A good binder for this site has to solve two problems at once. Much of the surface is greasy and wants to be covered by greasy side chains, yet polar groups sit in and around that patch, and each one left without a partner may cost something. The target is the CinA C-terminal domain-containing protein from Bacteroidota, possibly one domain of a longer chain. The binder is a 94-residue minibinder. Every structure here is a computer model, and every verdict on binding is a prediction from scoring those models, not a measurement.

Target sequence: MSSLEKVIASKFKELNKTLSIAESCTGGSICSKIVSNDGASSYFKGGVVCYSTESKINILGLDAKTINNYSVVSKEVCELMAISVKNLFNSDFSIATTGNAGPGKGESNAKIGKVFISVATENNVNTYELNFDGDRKKVINNTILRALELLNDNL

Starting binder sequence: SDEAKLARVVAIAKLIVRIMRRNMGIDFDPDSPDFETVVRGPVKDPPPAITVIVVMPGGPPVELRVRQEGRRITIWAYDPDEDTYTEITFEKVR

On the target, the greasy part includes V48, I59, L60, L88 and F89. Close by are the polar residues S55, N58, S84 and N87, and the acidic E54. The starting binder meets them with two elements. Its first helix supplies L15, I16, I19, M20, R22 and N23. Its second strand pairs with the target strand around G47 and V49 through backbone hydrogen bonds from binder residues I53 and V55. The loops at either end of that strand add I50, M56 and P57.

Each mutant below is compared with the best design so far, and a change is kept only if the mutant ranks better.

### I50->G

I50 sits in the loop just before the binder's second strand, where it packs against E54, S55 and N58 of the target. Briefly: I50->G and predicted binding? Impairs it. G50 only grazes E54, and L15, over on the helix, loses its packing on the target's F89. Glycine has no side chain to cover the surface, which probably explains much of the drop. The starting design stays the best so far.

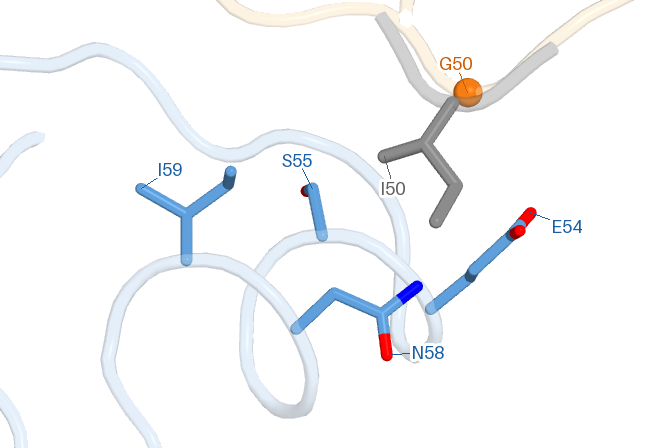
Close-up of I50->G, with the old side chain in gray, the new one in orange and target residues E54, S55, N58 and I59 in blue. Throughout, dashed lines are the polar contacts of just the one model drawn; a bond that most other predictions lack is treated as absent in the text.

### V54->S

V54 is in the middle of the binder's second strand, but it makes only slight contact with the target's G47 and V48. Could I trouble you to assess whether V54->S turns this binder into a better or a worse one? A far worse binder, according to the prediction. S54 still brushes G47, and I19 even gains packing on the target's F89, so the contacts don't account for so large a fall. One possible reason is that serine gives up valine's greasy character. The change is dropped.

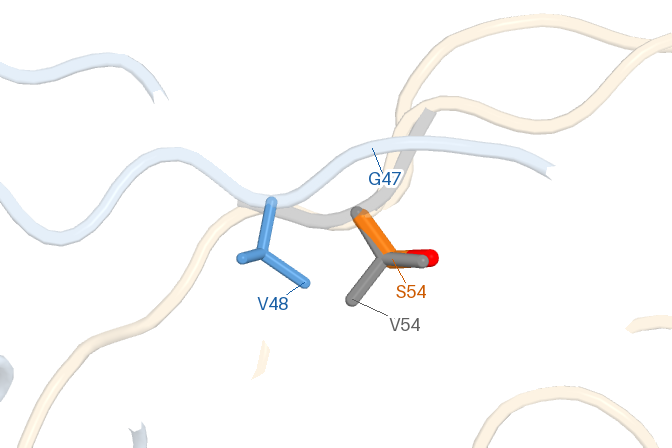
Close-up of V54->S, with target residues G47 and V48.

### V17->A

V17 lies on the first helix and has no steady contact with the target. Is V17->A an upgrade over the best design so far for binding? Yes, it's a predicted upgrade, and A17 is carried forward. The new alanine doesn't touch the target steadily either, so the contacts leave the gain unexplained. Any benefit is presumably indirect, perhaps through how the smaller side chain fits within the binder.

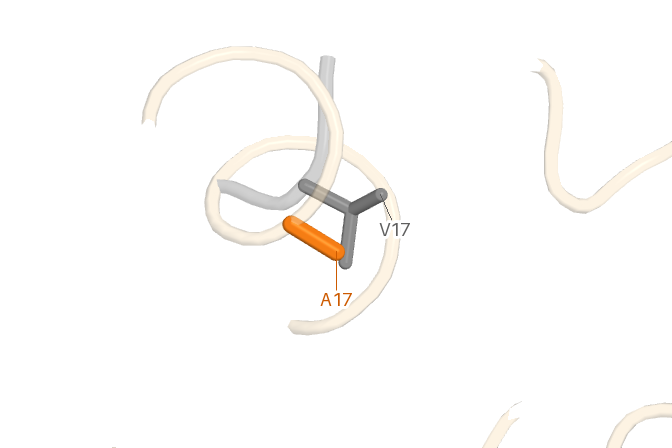
Close-up of V17->A, where no target residue is close enough to be drawn.

### N23->A

N23, near the end of the first helix, uses its side chain to hydrogen-bond to the backbone of the target's N58 and I59, and it also packs against G61. I would like to ask, if you don't mind, whether N23->A is bad news for the binding of the binder. Yes, the prediction is that it's bad news. A23 keeps only faint contact with N58 and G61. Alanine's side chain can't hydrogen-bond, so the lost polar contacts are a likely reason. N23 stays.

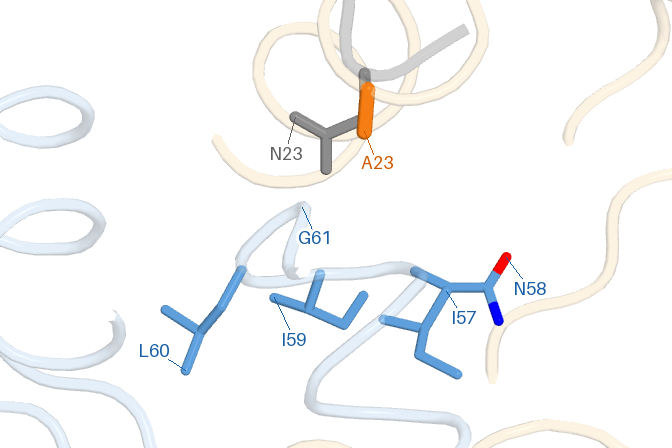
Close-up of N23->A, with target residues I57, N58, I59, L60 and G61.

### R22->P with V52->A

This mutant carries two changes. R22, on the first helix, lightly touches the target's N87 and L88. V52, on the second strand, packs against V48 and I59. Briefly: R22->P plus V52->A, and predicted binding? Impairs it. P22 has no steady contact, and A52 keeps I59 but loses V48. Elsewhere, M20 loses its packing on I59 and N23 loses contacts with I59 and G61, while I19, I50 and V66 pick up some new packing. Proline fits poorly inside a helix and alanine covers less greasy surface, so either change could be to blame; the pair can't be separated. Neither is kept.

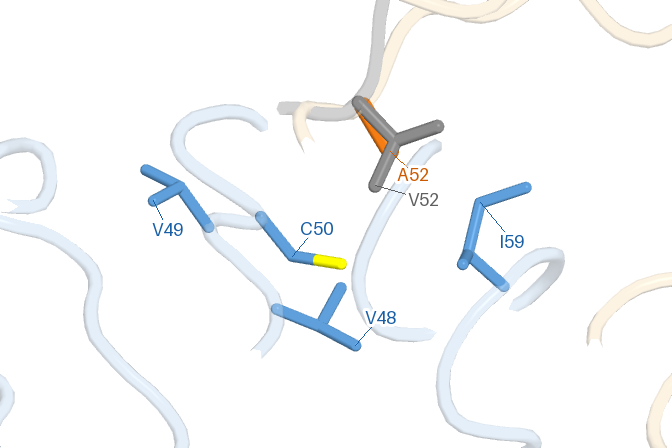
Close-up of V52->A, with target residues V48, V49, C50 and I59.

### I19->H

I19 faces the target from the first helix, packing on I59 and L88. Could I trouble you to assess whether I19->H makes a better or a worse binder? A better binder, by prediction, and H19 joins the best design so far. The histidine hydrogen-bonds to the target's S84 and packs on N87 and L88, while V66 on the binder's third strand now packs on I59. Histidine is both polar and aromatic, so it can plausibly serve the mixed surface here better than a purely greasy side chain.

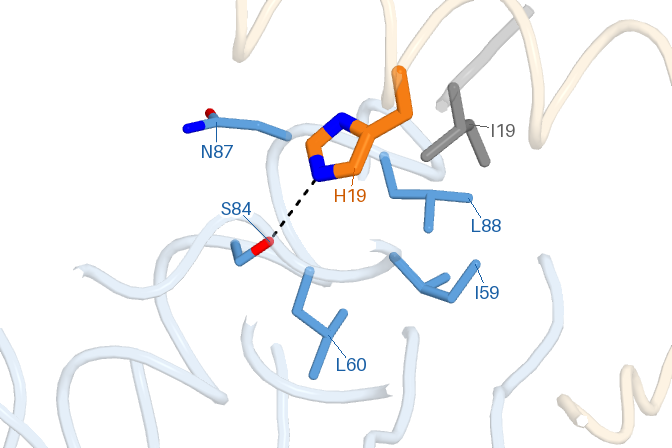
Close-up of I19->H, with target residues I59, L60, S84, N87 and L88.

### H19->I with T51->P

Here position 19 goes back to isoleucine, giving up the contacts with S84, N87 and L88. At the same time T51, at the start of the second strand and only lightly touching V49 and S55, becomes proline. Is H19->I with T51->P an upgrade over the best design so far for binding? No, it's a predicted downgrade. I19 packs on L88 alone, and P51 has only slight contact with S52 and S55. Losing the hydrogen bond to S84 is a reasonable suspect, though the proline may contribute too. H19 and T51 stay.

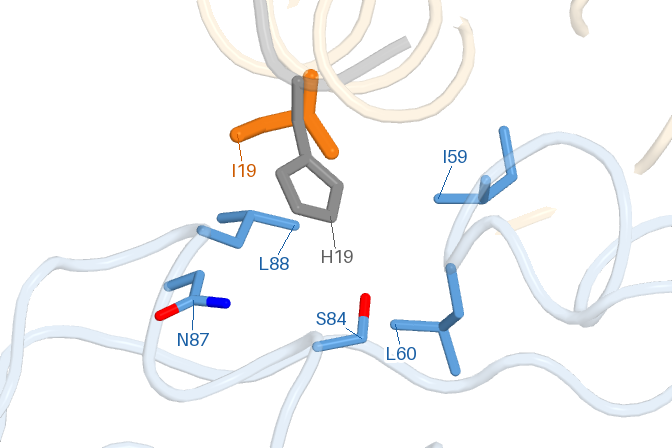
Close-up of H19->I, with target residues I59, L60, S84, N87 and L88.

### M20->R

M20, next to H19 on the helix, packs on the target's I59. I would like to ask, if you don't mind, whether M20->R is bad news for the binding of the binder. It is, according to the prediction. R20 gains a side-chain hydrogen bond to the backbone of N58, and H19 gains contacts with L60, but both M20 and I16 lose their packing on I59. A charged side chain is a poor replacement for a greasy one beside isoleucine, which may outweigh the new hydrogen bond. M20 is retained.

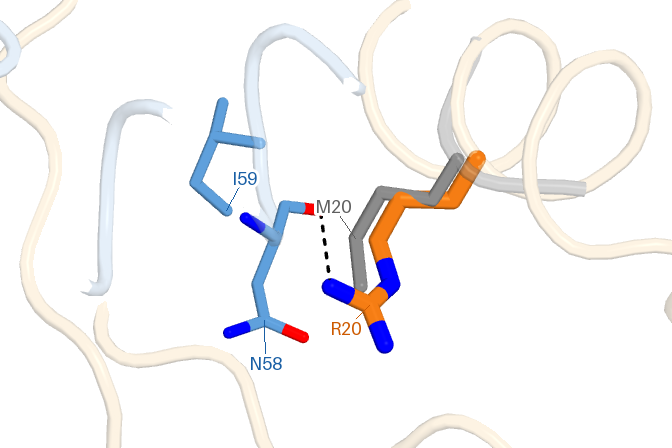
Close-up of M20->R, with target residues N58 and I59.

### H19->I with M20->W

Two neighbors change together: H19, with its contacts to S84, N87 and L88, and M20, which packs on I59. Briefly: H19->I plus M20->W, and predicted binding? Impairs it. W20 packs on both N58 and I59, but I19 keeps only L88, and V66 lets go of I59. The larger aromatic side chain reaches more of the target without rescuing the pair. The missing hydrogen bond to S84 may again matter, but this mutant can't assign the blame to one change. Both are dropped.

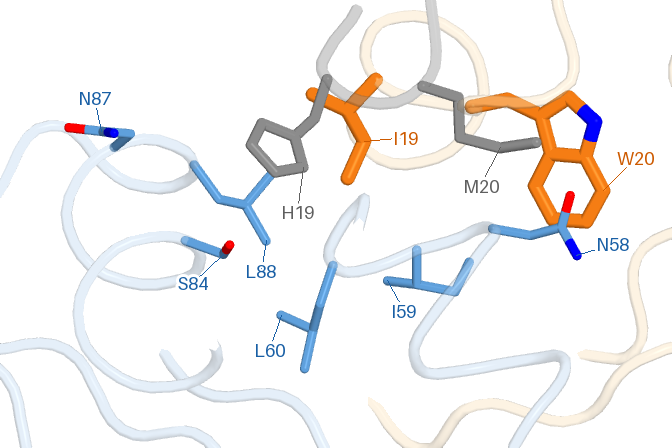
Close-up of H19->I and M20->W, with target residues N58, I59, L60, S84, N87 and L88.

### V54->W

V54 comes up again, this time for a much larger side chain. In the best design so far it lightly touches G47, V48 and F89 of the target. Could I trouble you to assess whether V54->W makes a better or a worse binder? A far worse binder, the prediction says. W54 itself packs on V48, L88 and F89, yet I16 loses I59, H19 loses N87 and M56 loses F89. The likely problem is size: tryptophan seems to win its own contacts at its neighbors' expense. V54 stays.

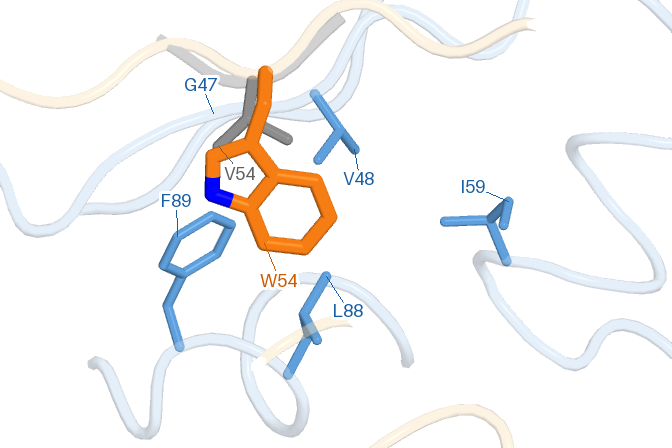
Close-up of V54->W, with target residues G47, V48, I59, L88 and F89.

### V52->I

V52, on the second strand, packs on the target's V48 and I59. Is V52->I an upgrade over the best design so far for binding? No, it's a predicted sideways move. I52 packs on the same two residues. I16 shifts from I59 to L88, and H19 adds packing on L60. Valine and isoleucine are both greasy and similar in shape, so a near tie is unsurprising. V52 is kept.

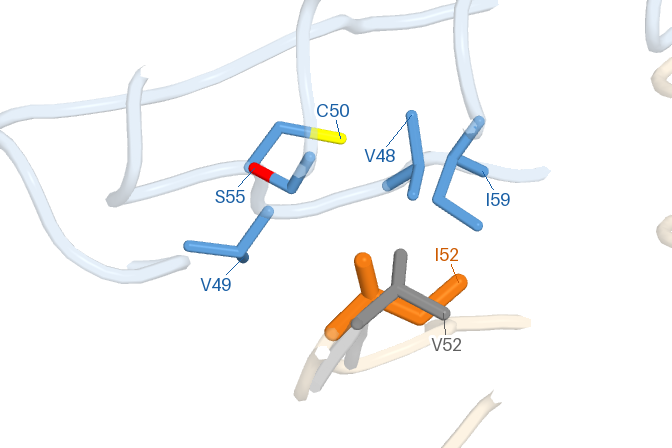
Close-up of V52->I, with target residues V48, V49, C50, S55 and I59.

### R22->H

R22 packs on the target's N87 from the first helix. I would like to ask, if you don't mind, whether R22->H is bad news for the binding of the binder. Neither good nor bad, by prediction. H22 has no steady contact with the target, which suggests that the arginine's packing on N87 contributes little. The best design so far is unchanged.

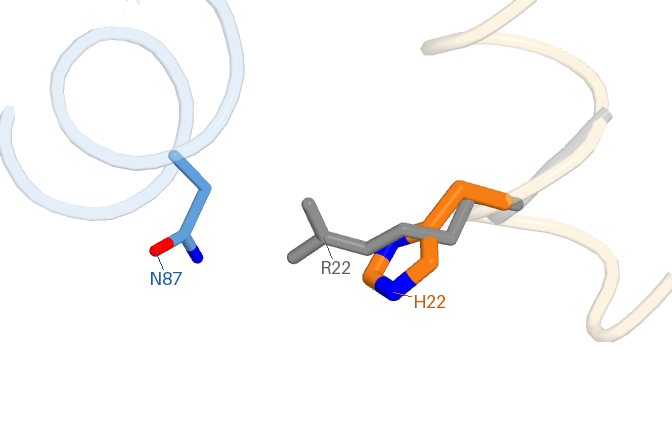
Close-up of R22->H, with target residue N87.

### M56->Y with P57->Q

These two changes sit in the loop after the second strand, where M56 packs on the target's F89 and P57 on S41 and F44. Briefly: M56->Y plus P57->Q, and predicted binding? No real effect. Y56 still packs on F89. Q57 keeps S41, and its side chain hydrogen-bonds to the backbone of S41 and F44, while V55 gains packing on F44 and G47. The aromatic tyrosine can still cover F89, and the new polar contacts may simply offset the lost packing. Neither change is carried forward.

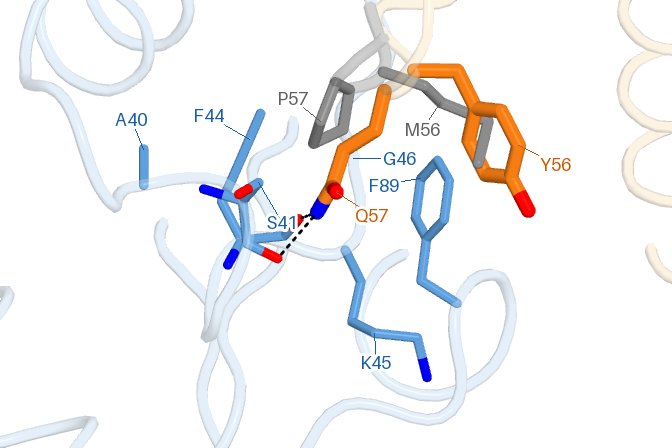
Close-up of P57->Q and M56->Y, with target residues A40, S41, F44, K45, G46 and F89.

### R22->Q

R22, still packing on the target's N87, is now exchanged for a shorter, uncharged side chain. Could I trouble you to assess whether R22->Q makes a better or a worse binder? Neither; it's predicted to stay comparable. Q22 makes no steady contact, although M24 picks up packing on N58. As with histidine, losing the arginine's charge and reach appears to cost little. R22 remains.

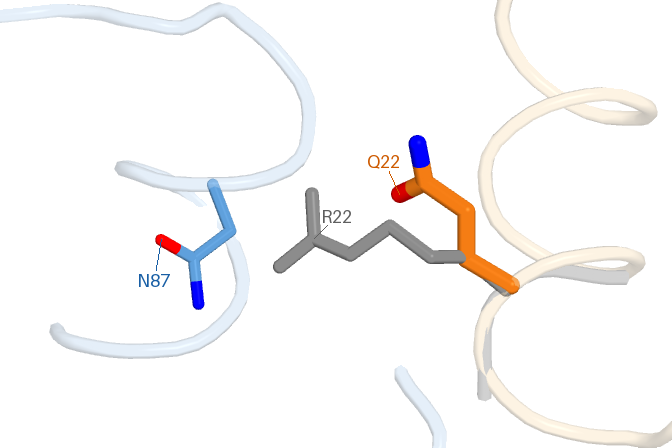
Close-up of R22->Q, with target residue N87.

### N23->L with I50->P

N23 packs on the target's G61, and I50 packs on E54, S55 and N58. Both change here. Is N23->L with I50->P an upgrade over the best design so far for binding? No, the prediction calls it a sideways move. L23 still packs on G61, and P50 still covers E54, S55 and N58. The preserved contacts fit the near tie, though a small gain from one change could be hiding a small loss from the other. Neither is kept.

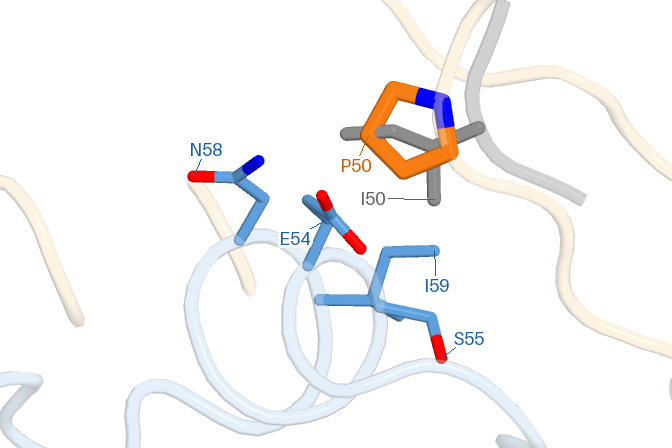
Close-up of I50->P, with target residues E54, S55, N58 and I59.

### R21->F with I50->P

I50->P returns with a different partner. R21 is on the first helix with no steady target contact, while I50 packs on E54, S55 and N58. I would like to ask, if you don't mind, whether R21->F with I50->P is bad news for the binding of the binder. No, it's predicted to be good news, and both changes are carried forward. P50 packs on E54 and S55, and F21 still has no steady contact. H19 now reaches L60, with a side-chain hydrogen bond to its backbone, and V52 packs on C50. Against that, I16 loses I59, H19 loses N87 and N23 loses G61. This mixed tally doesn't explain the gain, and the two changes can't be credited separately.

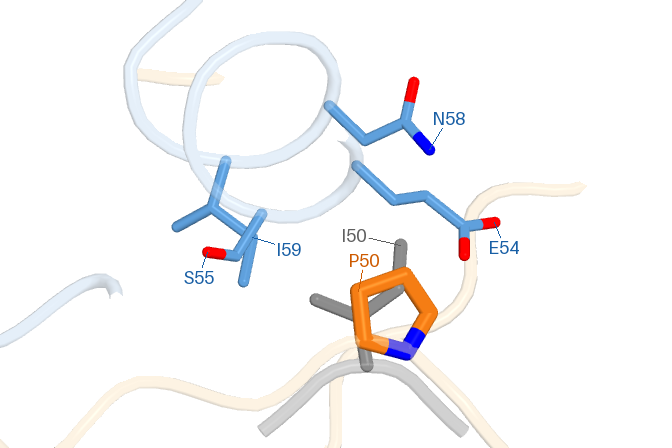
Close-up of I50->P, with target residues E54, S55, N58 and I59.

### L15->I with M56->V

L15, on the first helix, packs on the target's L88 and F89, and M56, in the loop, packs on F89. Briefly: L15->I plus M56->V, and predicted binding? No real effect. I15 keeps F89 but loses L88, and V56 only skims K45 and F89. All of these side chains are greasy, which may be enough to hold the prediction level despite thinner contacts. L15 and M56 stay.

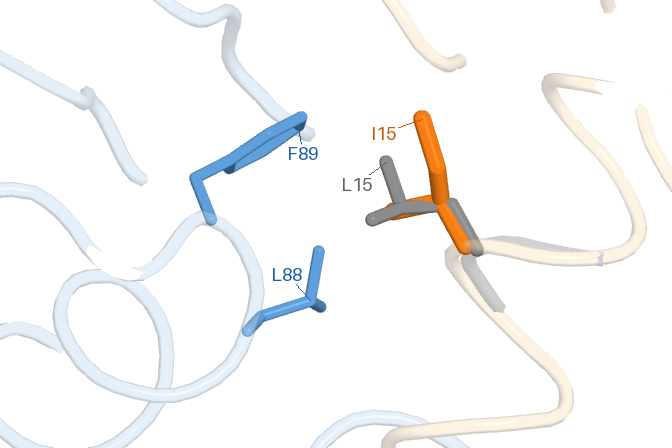
Close-up of L15->I, with target residues L88 and F89.

### What this target wants from a binder

The best design overall is the R21->F, I50->P mutant, which also carries V17->A and I19->H. It is predicted to be far better than the start.

Final binder sequence: SDEAKLARVVAIAKLIARHMFRNMGIDFDPDSPDFETVVRGPVKDPPPAPTVIVVMPGGPPVELRVRQEGRRITIWAYDPDEDTYTEITFEKVR

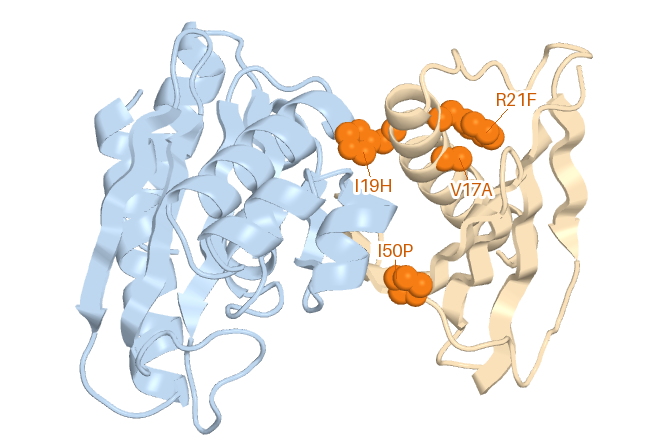
The whole final complex, with the target in pale blue, the binder in pale orange and the side chains that differ from the start as orange spheres.

The predictions favor a greasy core with a few well-placed polar contacts. At position 20, methionine against the target's I59 is the safe choice: arginine ranks worse, and so does tryptophan, though that came with a change at 19. Position 52 accepts valine or isoleucine; alanine appears only in a losing pair. Position 54 is the strictest. It wants valine, with both the small polar serine and the bulky tryptophan predicted far worse.

Position 19 favors histidine, which can hydrogen-bond to S84 while packing on L88. Isoleucine ranks lower each time, although both reversals came with a second change. Position 23 needs more than alanine. Asparagine works, and leucine held level alongside I50->P, so a polar side chain may not be essential there.

Position 50 needs a side chain that covers E54 and S55. Isoleucine and proline both do so; glycine doesn't. Positions 15, 56 and 57 look forgiving, at least for the paired changes seen here, and position 22 tolerates histidine or glutamine. Proline at 22 is best avoided, with the caveat that it was only seen beside V52->A.

Positions 17 and 21 are a reminder that residues without steady target contact can still matter. Alanine at 17 is favored on its own, and phenylalanine at 21 only in company with P50. What the predictions favor avoiding is charge against I59, lost bulk at position 50, and any change at 54 that strays far from valine.